# Mutating a minibinder against formamidopyrimidine-DNA glycosylase

A surface rich in lysine and arginine poses a mixed chemical problem: its side chains carry positive charges, but on long, flexible hydrocarbon stems. At this site on formamidopyrimidine-DNA glycosylase from Acidobacteriota, such residues lined a strand near the C-terminus and the neighboring loops and helices, so a binder had to accommodate charge, nonpolar surface and exposed backbone together. None of these binders was made or tested; all structures and binding effects were predicted.

Target sequence: MPELPEVETLARGLQRTIAGRRIVSVTLGKTDFIDNPSALEEFLPGLSIERVERFGKFMLLRLGGEASGNGTAHSVSAASLLVHLGMTGHMAPQPAAEPFSKHTHARFLLDDGCELRYTDPRRFGRMAYLAGEKLLAELGRFGVDPLEVSELEFGALLKSHKSRIKALLLDQSALRGVGNIYADESLWRAKIHPKRIAATISQGVSRKLRKALQDILREAIALRGSSISDFLDAQGQPGEYQRRHRAYGREAKPCYRCKTPIRRVIVAGRSSYFCPKCQPAPKSVKHKLKRRKPVTSRRKPASQ

Starting minibinder, 77 residues: MSEARLIIKPSDVPPSLIERLAKRGLVEVYKNKDGDEVVEFFGLEVEIEYDDDSDYAVVRIEDEELIVPKSDILLEE

Backbone model:
Amino acid sequence: MPELPEVETLARGLQRTIAGRRIVSVTLGKTDFIDNPSALEEFLPGLSIERVERFGKFMLLRLGGEASGNGTAHSVSAASLLVHLGMTGHMAPQPAAEPFSKHTHARFLLDDGCELRYTDPRRFGRMAYLAGEKLLAELGRFGVDPLEVSELEFGALLKSHKSRIKALLLDQSALRGVGNIYADESLWRAKIHPKRIAATISQGVSRKLRKALQDILREAIALRGSSISDFLDAQGQPGEYQRRHRAYGREAKPCYRCKTPIRRVIVAGRSSYFCPKCQPAPKSVKHKLKRRKPVTSRRKPASQ
Amino acid sequence: MSEARLIIKPSDVPPSLIERLAKRGLVEVYKNKDGDEVVEFFGLEVEIEYDDDSDYAVVRIEDEELIVPKSDILLEE
């Protein structure tokens, strides 16, 4: 369940602890979640981790050469290790001498005697060494960053999509890094029903949704994200934003604004939590249409 | 519920939907009394979704969803 705030939290913690360190060796366990595992073993040793960044729900370990005082500059062929945590993935440095779990499937020995370890019991994550045009192509599949999107861009995004607003918020090709938690929290704050069709959302409501989304994501980052199950930051600390949830996971509990019990519905195959009073559903009415009369009855009716 | 008439401005209806439904006798394109070309749907169950704060409605016809300005819809019961 790591979303933008959890991945950003982890990336910042790793930036403080492993940036600048050189990869000495790579040891892999099960590799069914790794794109081209031999590339990790062949190309990573000798490279330095220059930066740890977030891209949507991915971490990017920006890689460079450690050789010489000239260093390796970032270029169009610059390499990155792309990491997606899936649902149960975790990545943190530990002393190389410390025992590791049987669910540790990638171990990167660093030049300071620590080992960066990726642990994933379910292996729903993804890991890939990517460089040059392949890296650019992969990143180009994803939509705008919600923290950086302008009012104009966000409004245009909504107007161009006929999908339900929650489905759009979850669509990584449209808006990268928002998942189930922060979609529900944003829609609750903006008072928008999760089944509302995105293209029908007015400009004023779109501005409110964008602000709510950005405020919630920044608040969550400040509180190290949400720990619903096992998420931990790079120092092994849980997130605290789950204590601020107003909608997510609160079925039957009172809305913090109006006390109406929070409801759960399915949108885009996911549970969606919302206040039915604060976030009223669009009115939906079924109509049975009159049958077409025989050919001789095609006289034009009066308009209203 | 009583049966209704649904009339939509042609520019809001995909031509492919008009073509498919016309082959089944479920749609007609004609000029109304004011001389405006309109699309009328027949013999279907449709769903219309409204939002108070929007100028648009969502019209669901079989497996199609149309986003239509409210001003371009005539629904008579």
């Amino acid at each position: 369940m790591p979303e933008l705030p959890e991945v950003e939290t982890l990336a910042r913690g790793l930036q403080r602890t492993i940036a600048g360190r050189r990869i000495v060796s790579v040891t892999l366990g099960k590799t069914d979640f790794i794109d081209n595992p031999s590339a990790l073993e062949e190309f990573l040793p000798g490279l330095s981790i220059e930066r740890v960044e977030r891209f949507g729900k991915f971490m990017l370990l920006r890689l460079g050469g450690e050789a010489s005082g000239n260093g390796t500059a970032h270029s169009v062929s610059a390499a990155s290790l792309l990491v997606h945590l899936g649902m149960t993935g975790h990545m943190a440095p530990q002393p190389a001498a410390e025992p590791f779990s049987k669910h540790t499937h990638a171990r990167f020995l660093l030049d300071d005697g620590c080992e960066l370890r990726y642990t994933d019991p379910r292996r729903f994550g993804r890991m890939a060494y990517l460089a040059g045009e392949k890296l650019l192509a992969e990143l180009g599949r994803f939509g705008v960053d919600p923290l950086e999107v302008s009012e104009l861009e966000f409004g245009a995004l909504l107007k161009s999509h006929k999908s339900r607003i929650k489905a759009l918020l979850l669509d990584q090709s449209a808006l990268r890094g928002v998942g189930n938690i922060y979609a529900d929290e944003s829609l609750w704050r903006a008072k928008i029903h999760p089944k509302r069709i995105a293209a029908t959302i007015s400009q004023g409501v779109s501005r409110k949704l964008r602000k709510a989304l950005q405020d919630i994501l920044r608040e969550a980052i400040a509180l190290r994200g949400s720990s619903i199950s096992d998420f931990l930051d790079a120092q092994g600390q849980p997130g605290e934003y789950q204590r601020r949830h107003r909608a997510y996971g609160r079925e039957a509990k009172p809305c913090y604004r109006c006390k109406t019990p929070i409801r759960r519905v399915i949108v885009a195959g996911r549970s969606s939590y919302f206040c039915p009073k604060c976030q009223p559903a669009p009115k939906s009415v079924k109509h049975k249409l009159k049958r077409r009369k025989p050919v001789t009855s095609r006289r034009k009716p009066a308009s209203q | 519920m009583s049966e209704a008439r649904l009339i939509i401005k042609p520019s809001d209806v995909p031509p492919s939907l008009i073509e498919r439904l016309a082959k089944r006798g479920l749609v007609e394109v004609y000029k109304n009394k004011d001389g405006d070309e309109v699309v009328e749907f027949f013999g279907l169950e449709v769903e219309i979704e409204y939002d108070d704060d929007s100028d648009y409605a969502v019209v669901r016809i079989e497996d199609e969803e149309l986003i239509v300005p409210k001003s371009d819809i005539l629904l008579e019961e």

In the starting model, binder strand 3 paired with the target backbone from K283 to K290, and strand 1 added backbone hydrogen bonds to K288 and K290. The loop after strand 3, together with strands 4 and 5, met a second patch around target K162, R196, I197 and T200. Each mutation was made on the running best, initially this design.

## R5W

Binder R5, in strand 1, lay against target K290 and was replaced by tryptophan. Benchmarked against the running best, the variant ranked about equally for predicted binding and was not kept.

W5 touched target R291 and R292 as well as K290, and binder M1 gained contact with the target strand. However, the salt bridge from binder E28 to target R292, the packing of binder F42 against R292 and the backbone bond from binder G43 to K290 disappeared. Gains and losses may have cancelled.

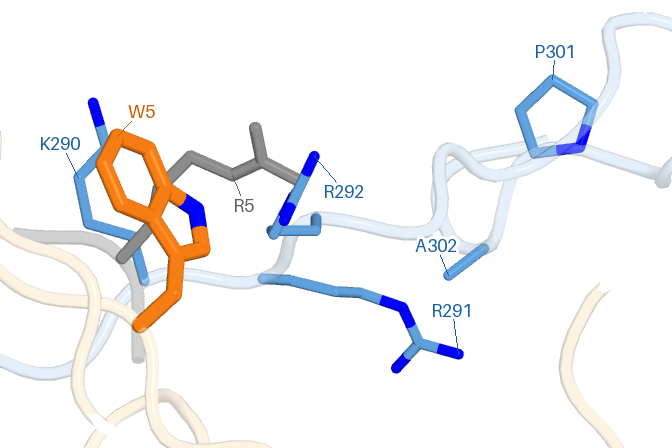
R5W with target K290, R291 and R292, showing the old side chain in gray, the new one in orange and target residues in blue. In every panel, a dashed line is a polar contact in that particular model; the text counts only contacts that most of the models share.

## V46A

Binder V46, in strand 3, shared backbone hydrogen bonding with target H287 and rested against L289. Its mutation to alanine was flagged as probably binding more tightly than the running best, and was carried forward.

A46 preserved both interactions, while binder I67 lost contact with target I197. A smaller side chain may have let the paired strands settle more comfortably, but the contacts did not explain the gain.

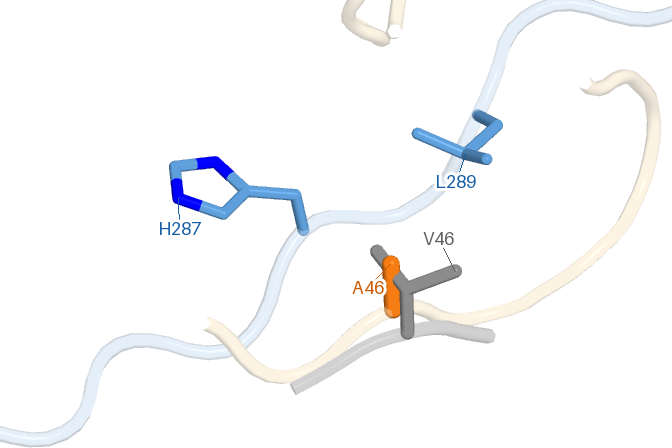
V46A beside target H287 and L289.

## D51M

Binder D51, in the loop after strand 3, formed a salt bridge with target R196 and packed against both R196 and P282. With methionine in its place, affinity was predicted to increase, and the variant became the running best.

M51 kept the packing without the salt bridge. Binder I67 gained contact with target A199, and binder S54 stopped packing against T200. Methionine plausibly suited the nonpolar surface offered by the proline ring and arginine stem, and would cost less than aspartate to strip of water.

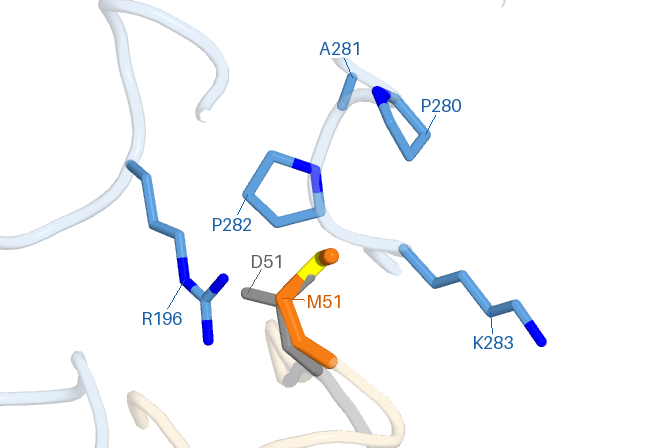
D51M with target R196 and P280 through K283.

## Y50V

Binder Y50, at the end of strand 3, touched target K283 and paired with its backbone. It was replaced by valine. The predicted effect on affinity was beneficial, and the mutation was retained.

V50 kept the backbone bond but no longer packed against K283, so that packing appeared dispensable. An aliphatic side chain may have been easier to accommodate than the phenol ring, although no new contact accounted for the improvement.

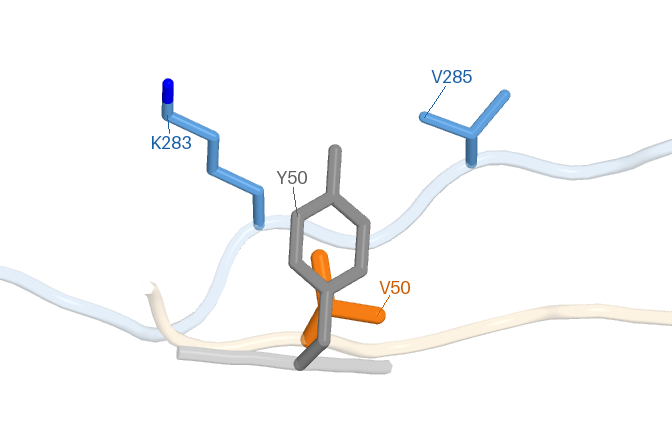
Y50V near target K283 and V285.

## A4K

Binder A4, in strand 1, made backbone hydrogen bonds with target K288 and K290. The variant bearing lysine here was expected to keep roughly the affinity of the running best, and was set aside.

K4 maintained those bonds and added contact with target H287. The position probably worked through its main chain, which would explain its tolerance of a positive charge beside the target's lysines.

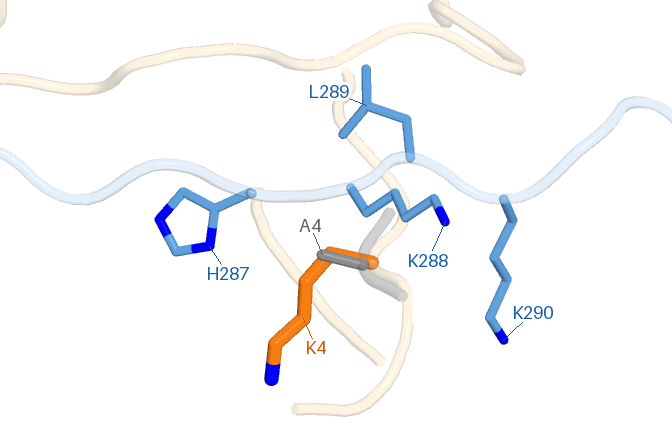
A4K alongside target H287 through K290.

## E65Q

Binder E65, in strand 5, hydrogen-bonded through its own backbone to target K162. Once glutamine was introduced, the design became a tighter binder in the prediction and took over as the running best.

Q65 bonded to the backbone of K162. An amide can donate a hydrogen bond to a main-chain carbonyl, which a carboxylate cannot, and this may have been worth more than a negative charge near the lysine.

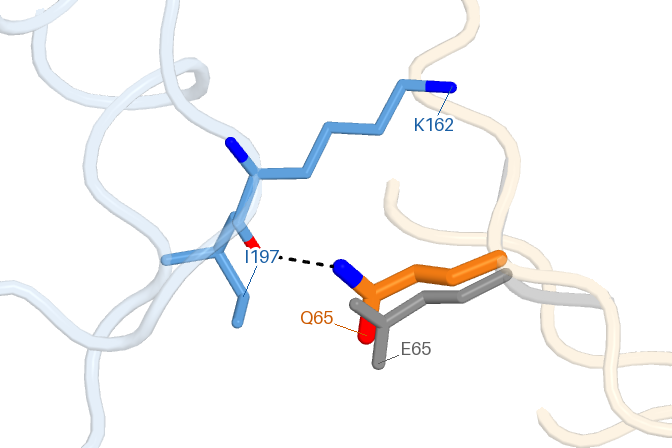
E65Q with target K162 and I197.

## V50P

Binder V50, whose backbone paired with target K283, was changed to proline. Compared with the running best, the variant ranked lower for predicted binding, so valine stayed.

P50 lost the hydrogen bond and only grazed K283. Proline lacks an amide hydrogen and restricts backbone geometry, so it probably frayed this end of the strand pairing.

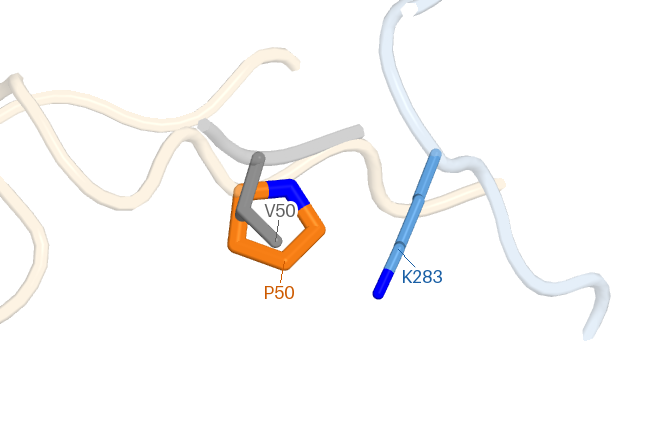
V50P beside target K283.

## A4T

Threonine replaced binder A4, the strand 1 backbone partner of target K288 and K290. The variant was flagged as probably indistinguishable in affinity from the running best, and alanine remained.

T4 held the same backbone bonds, although binder E3 lost contact with target K288. As with lysine, the result suggested that side-chain identity mattered little here while the main chain stayed paired.

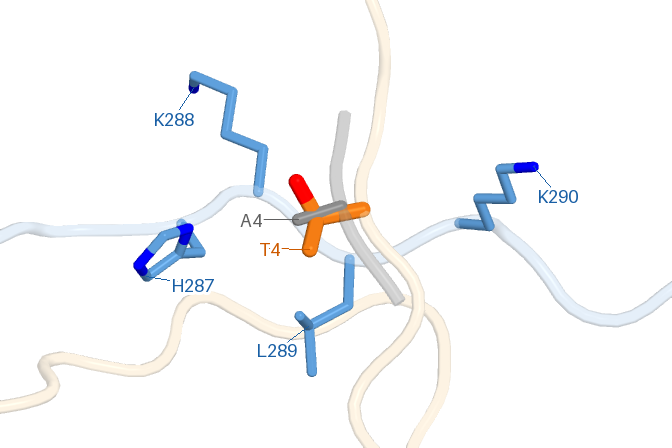
A4T with target H287, K288, L289 and K290.

## I73L

Binder I73, in strand 6, had no persistent contact with the target. On mutation to leucine, affinity was predicted to stay put, and the change was not adopted.

L73 did not engage the target either. Exchanging similar hydrophobic residues away from the interface presumably left the binding surface undisturbed.

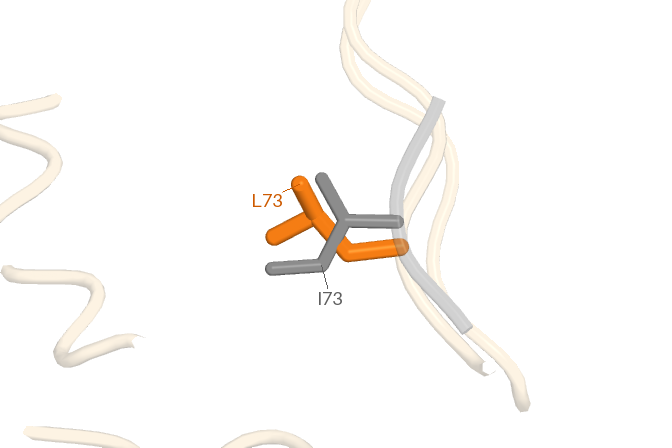
I73L, with no target residue close enough to be drawn.

## S54D

Binder S54, in the loop before strand 4, sat against target T200 and hydrogen-bonded to its backbone. It was changed to aspartate. The computed effect on affinity was strongly detrimental, and serine was kept.

D54 abandoned T200 and formed a salt bridge with target R196, while binder D53 lost its own bridge to that arginine. Binder E47 also stopped packing against target S284. The new carboxylate apparently competed with its neighbor, sacrificing the serine's hydrogen bond merely to relocate a charge pair.

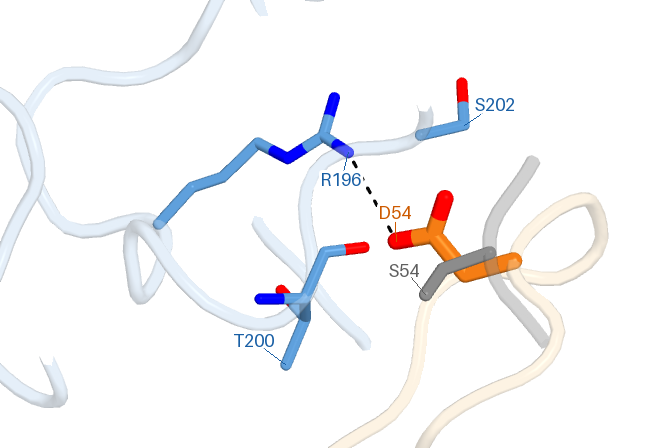
S54D among target R196, T200 and S202.

## V50L

Leucine replaced binder V50, the strand 3 residue paired with target K283. The variant was expected to retain about the affinity of the running best, which stayed unchanged.

L50 preserved the backbone bond, and binder M51 gained contact with target P280. Because leucine matched valine, branching at the beta carbon was unlikely to explain valine's advantage over tyrosine. An aliphatic residue capable of normal backbone pairing seemed sufficient.

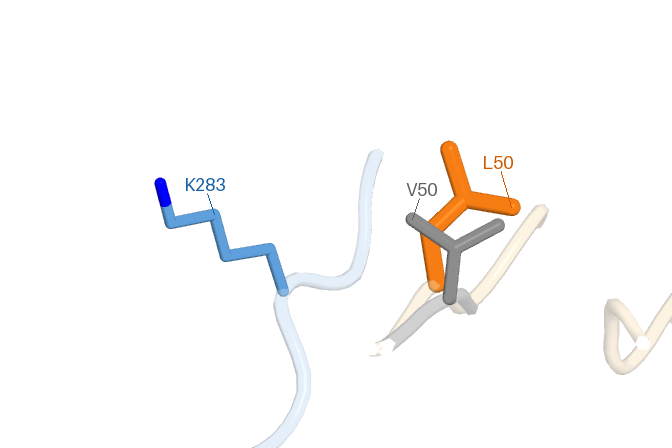
V50L next to target K283.

## E49K

Binder E49, in strand 3, lay against target P282 and S284. Once lysine was introduced, the design was modelled as a far weaker binder, and the mutation was discarded.

K49 touched S284 but not P282. Binder E47 lost its packing against S284, and binder Y56 lost a hydrogen bond to target K159, although binder Q65 gained contact with I197. Reversing the charge beside so basic a surface probably introduced repulsion that disturbed both patches.

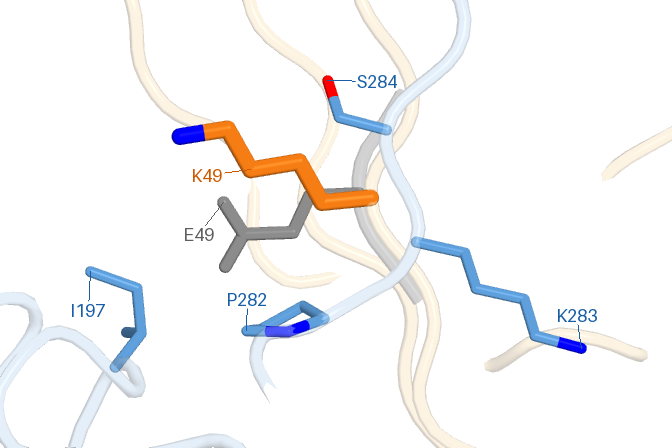
E49K with target I197, P282, K283 and S284.

## I48T

Binder I48, in strand 3, paired with the backbone of target V285 and leaned on H287. Set against the running best, the threonine variant ranked about equally for predicted binding and was not carried forward.

T48 kept both interactions and added a hydrogen bond to H287. Meanwhile, binder E47 and E49 lost packing against target S284, as did binder E3 against K288. The polar gain may simply have offset the looser packing.

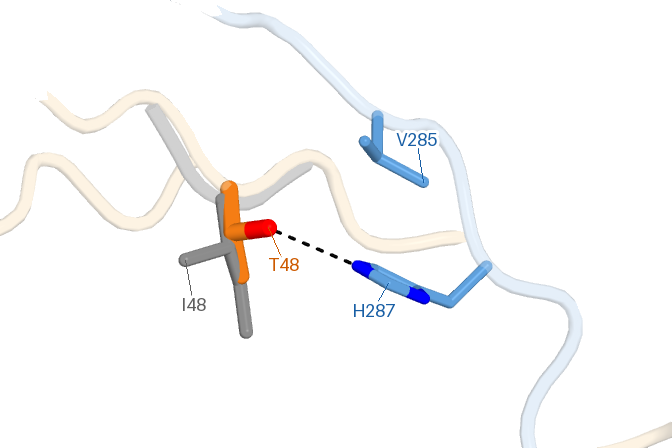
I48T beside target V285 and H287.

## E47M

Binder E47, in strand 3, hydrogen-bonded to target S284 and contacted both S284 and K286. Its mutation to methionine was flagged as probably binding no differently from the running best, so glutamate stayed.

M47 gave up the hydrogen bond and lay along target S284, V285 and K286. Broader nonpolar contact plausibly compensated, suggesting that a negative charge was not essential at this position.

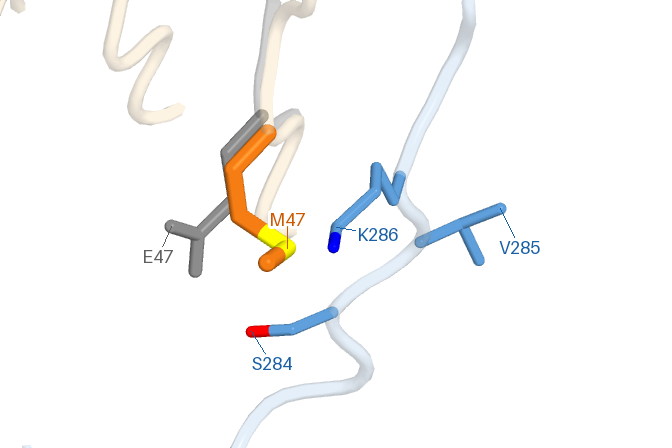
E47M alongside target S284, V285 and K286.

## S54Y

Tyrosine replaced binder S54, the loop residue that touched target T200 and bonded to its backbone. With this mutation, affinity was predicted to decrease sharply, and the variant was rejected.

Y54 still touched T200, but the hydrogen bond was gone, as was that between binder Y56 and target K159. The bulky ring probably placed its hydroxyl too far out to substitute for serine's. Aspartate and tyrosine both lost the bond to T200, making it a likely common cause.

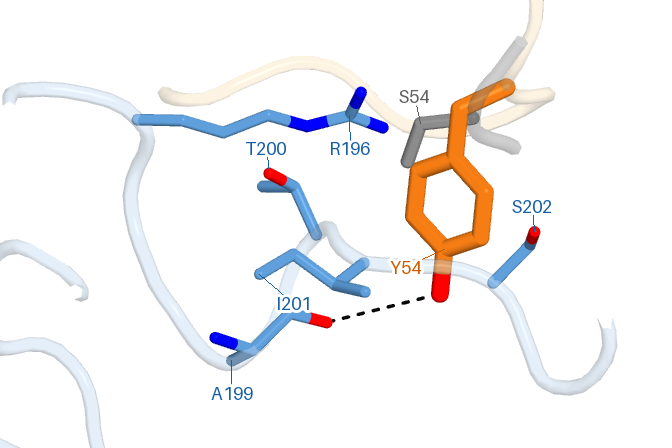
S54Y with target R196 and A199 through S202.

## R60T

Binder R60, in strand 4, only brushed target I197, and in the starting design had lain near the like-charged target R164. It was changed to threonine. The expected effect on affinity was detrimental, so arginine remained.

T60 made no lasting target contact, and binder Q65 lost its bond to the backbone of target K162. Arginine may therefore have contributed indirectly, by helping to position the glutamine on the next strand.

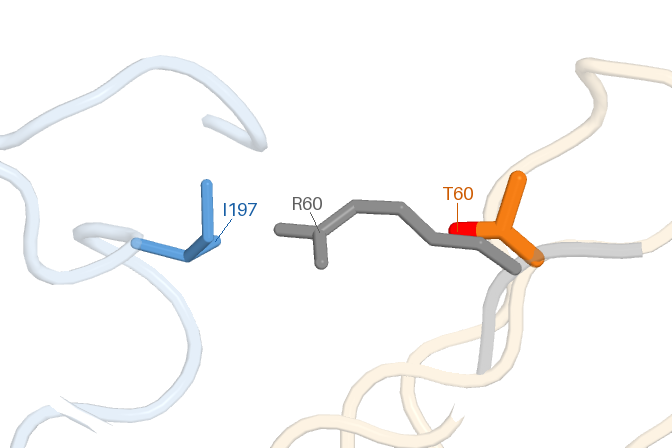
R60T near target I197.

## E45R

Binder E45, in strand 3, rested against target K286 and was replaced by arginine. The variant was predicted to keep approximately the affinity of the running best and was not retained.

R45 lost the K286 contact and made only glancing contact with target H287. This charge reversal was tolerated where E49K was not, perhaps because the side chain could turn toward solvent.

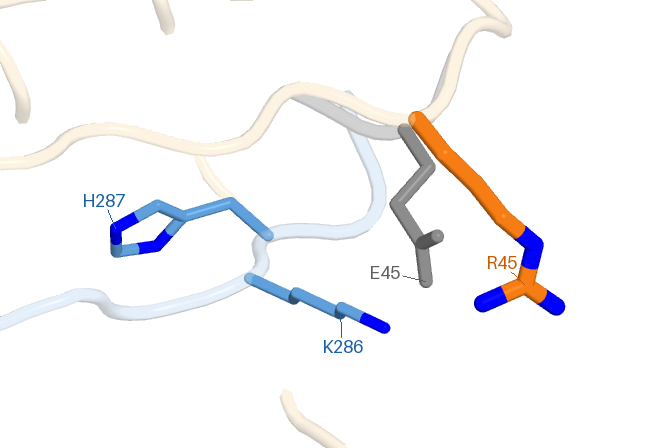
E45R with target K286 and H287.

## V46A+Y50V+D51M+E65Q

The overall best design carried V46A+Y50V+D51M+E65Q. It ranked far above the starting design for predicted binding, and its interface was modelled with confidence.

Final sequence: MSEARLIIKPSDVPPSLIERLAKRGLVEVYKNKDGDEVVEFFGLEAEIEVMDDSDYAVVRIEDEQLIVPKSDILLEE

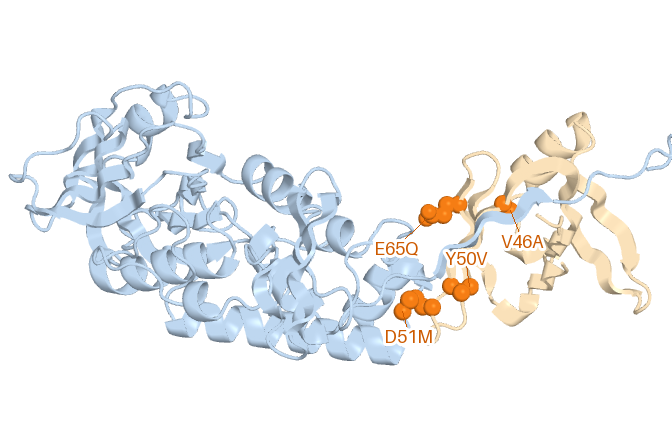
The whole final complex, with the target in pale blue, the binder in pale orange and the side chains that differ from the start as orange spheres.

## What the target favored in a binder

The predictions favored an interface built on backbone pairing, with binder positions 4, 43, 44, 46, 48 and 50 holding the target from K283 to K290. Along this seam, they preferred alanine to valine at 46, and valine or leucine to tyrosine at 50. Positions 4, 5, 45, 47 and 48 tolerated the replacements tried without benefiting from them.

At the second patch, the predictions favored a flexible nonpolar methionine at binder position 51, against target R196 and P282, with binder D53 supplying the salt bridge. They also favored neutral hydrogen-bonding side chains that reached the target backbone: a small serine at 54 for T200, and glutamine at 65 for K162, possibly supported by binder R60.

The changes to avoid, as modelled, were lysine in place of binder E49 and aspartate or tyrosine in place of S54, followed by proline at 50 and threonine at 60. Although the target site was basic, negative charge was not a general remedy. Predicted binding improved when two acidic residues were made neutral, so the value of a charge appeared to depend on exactly where it sat.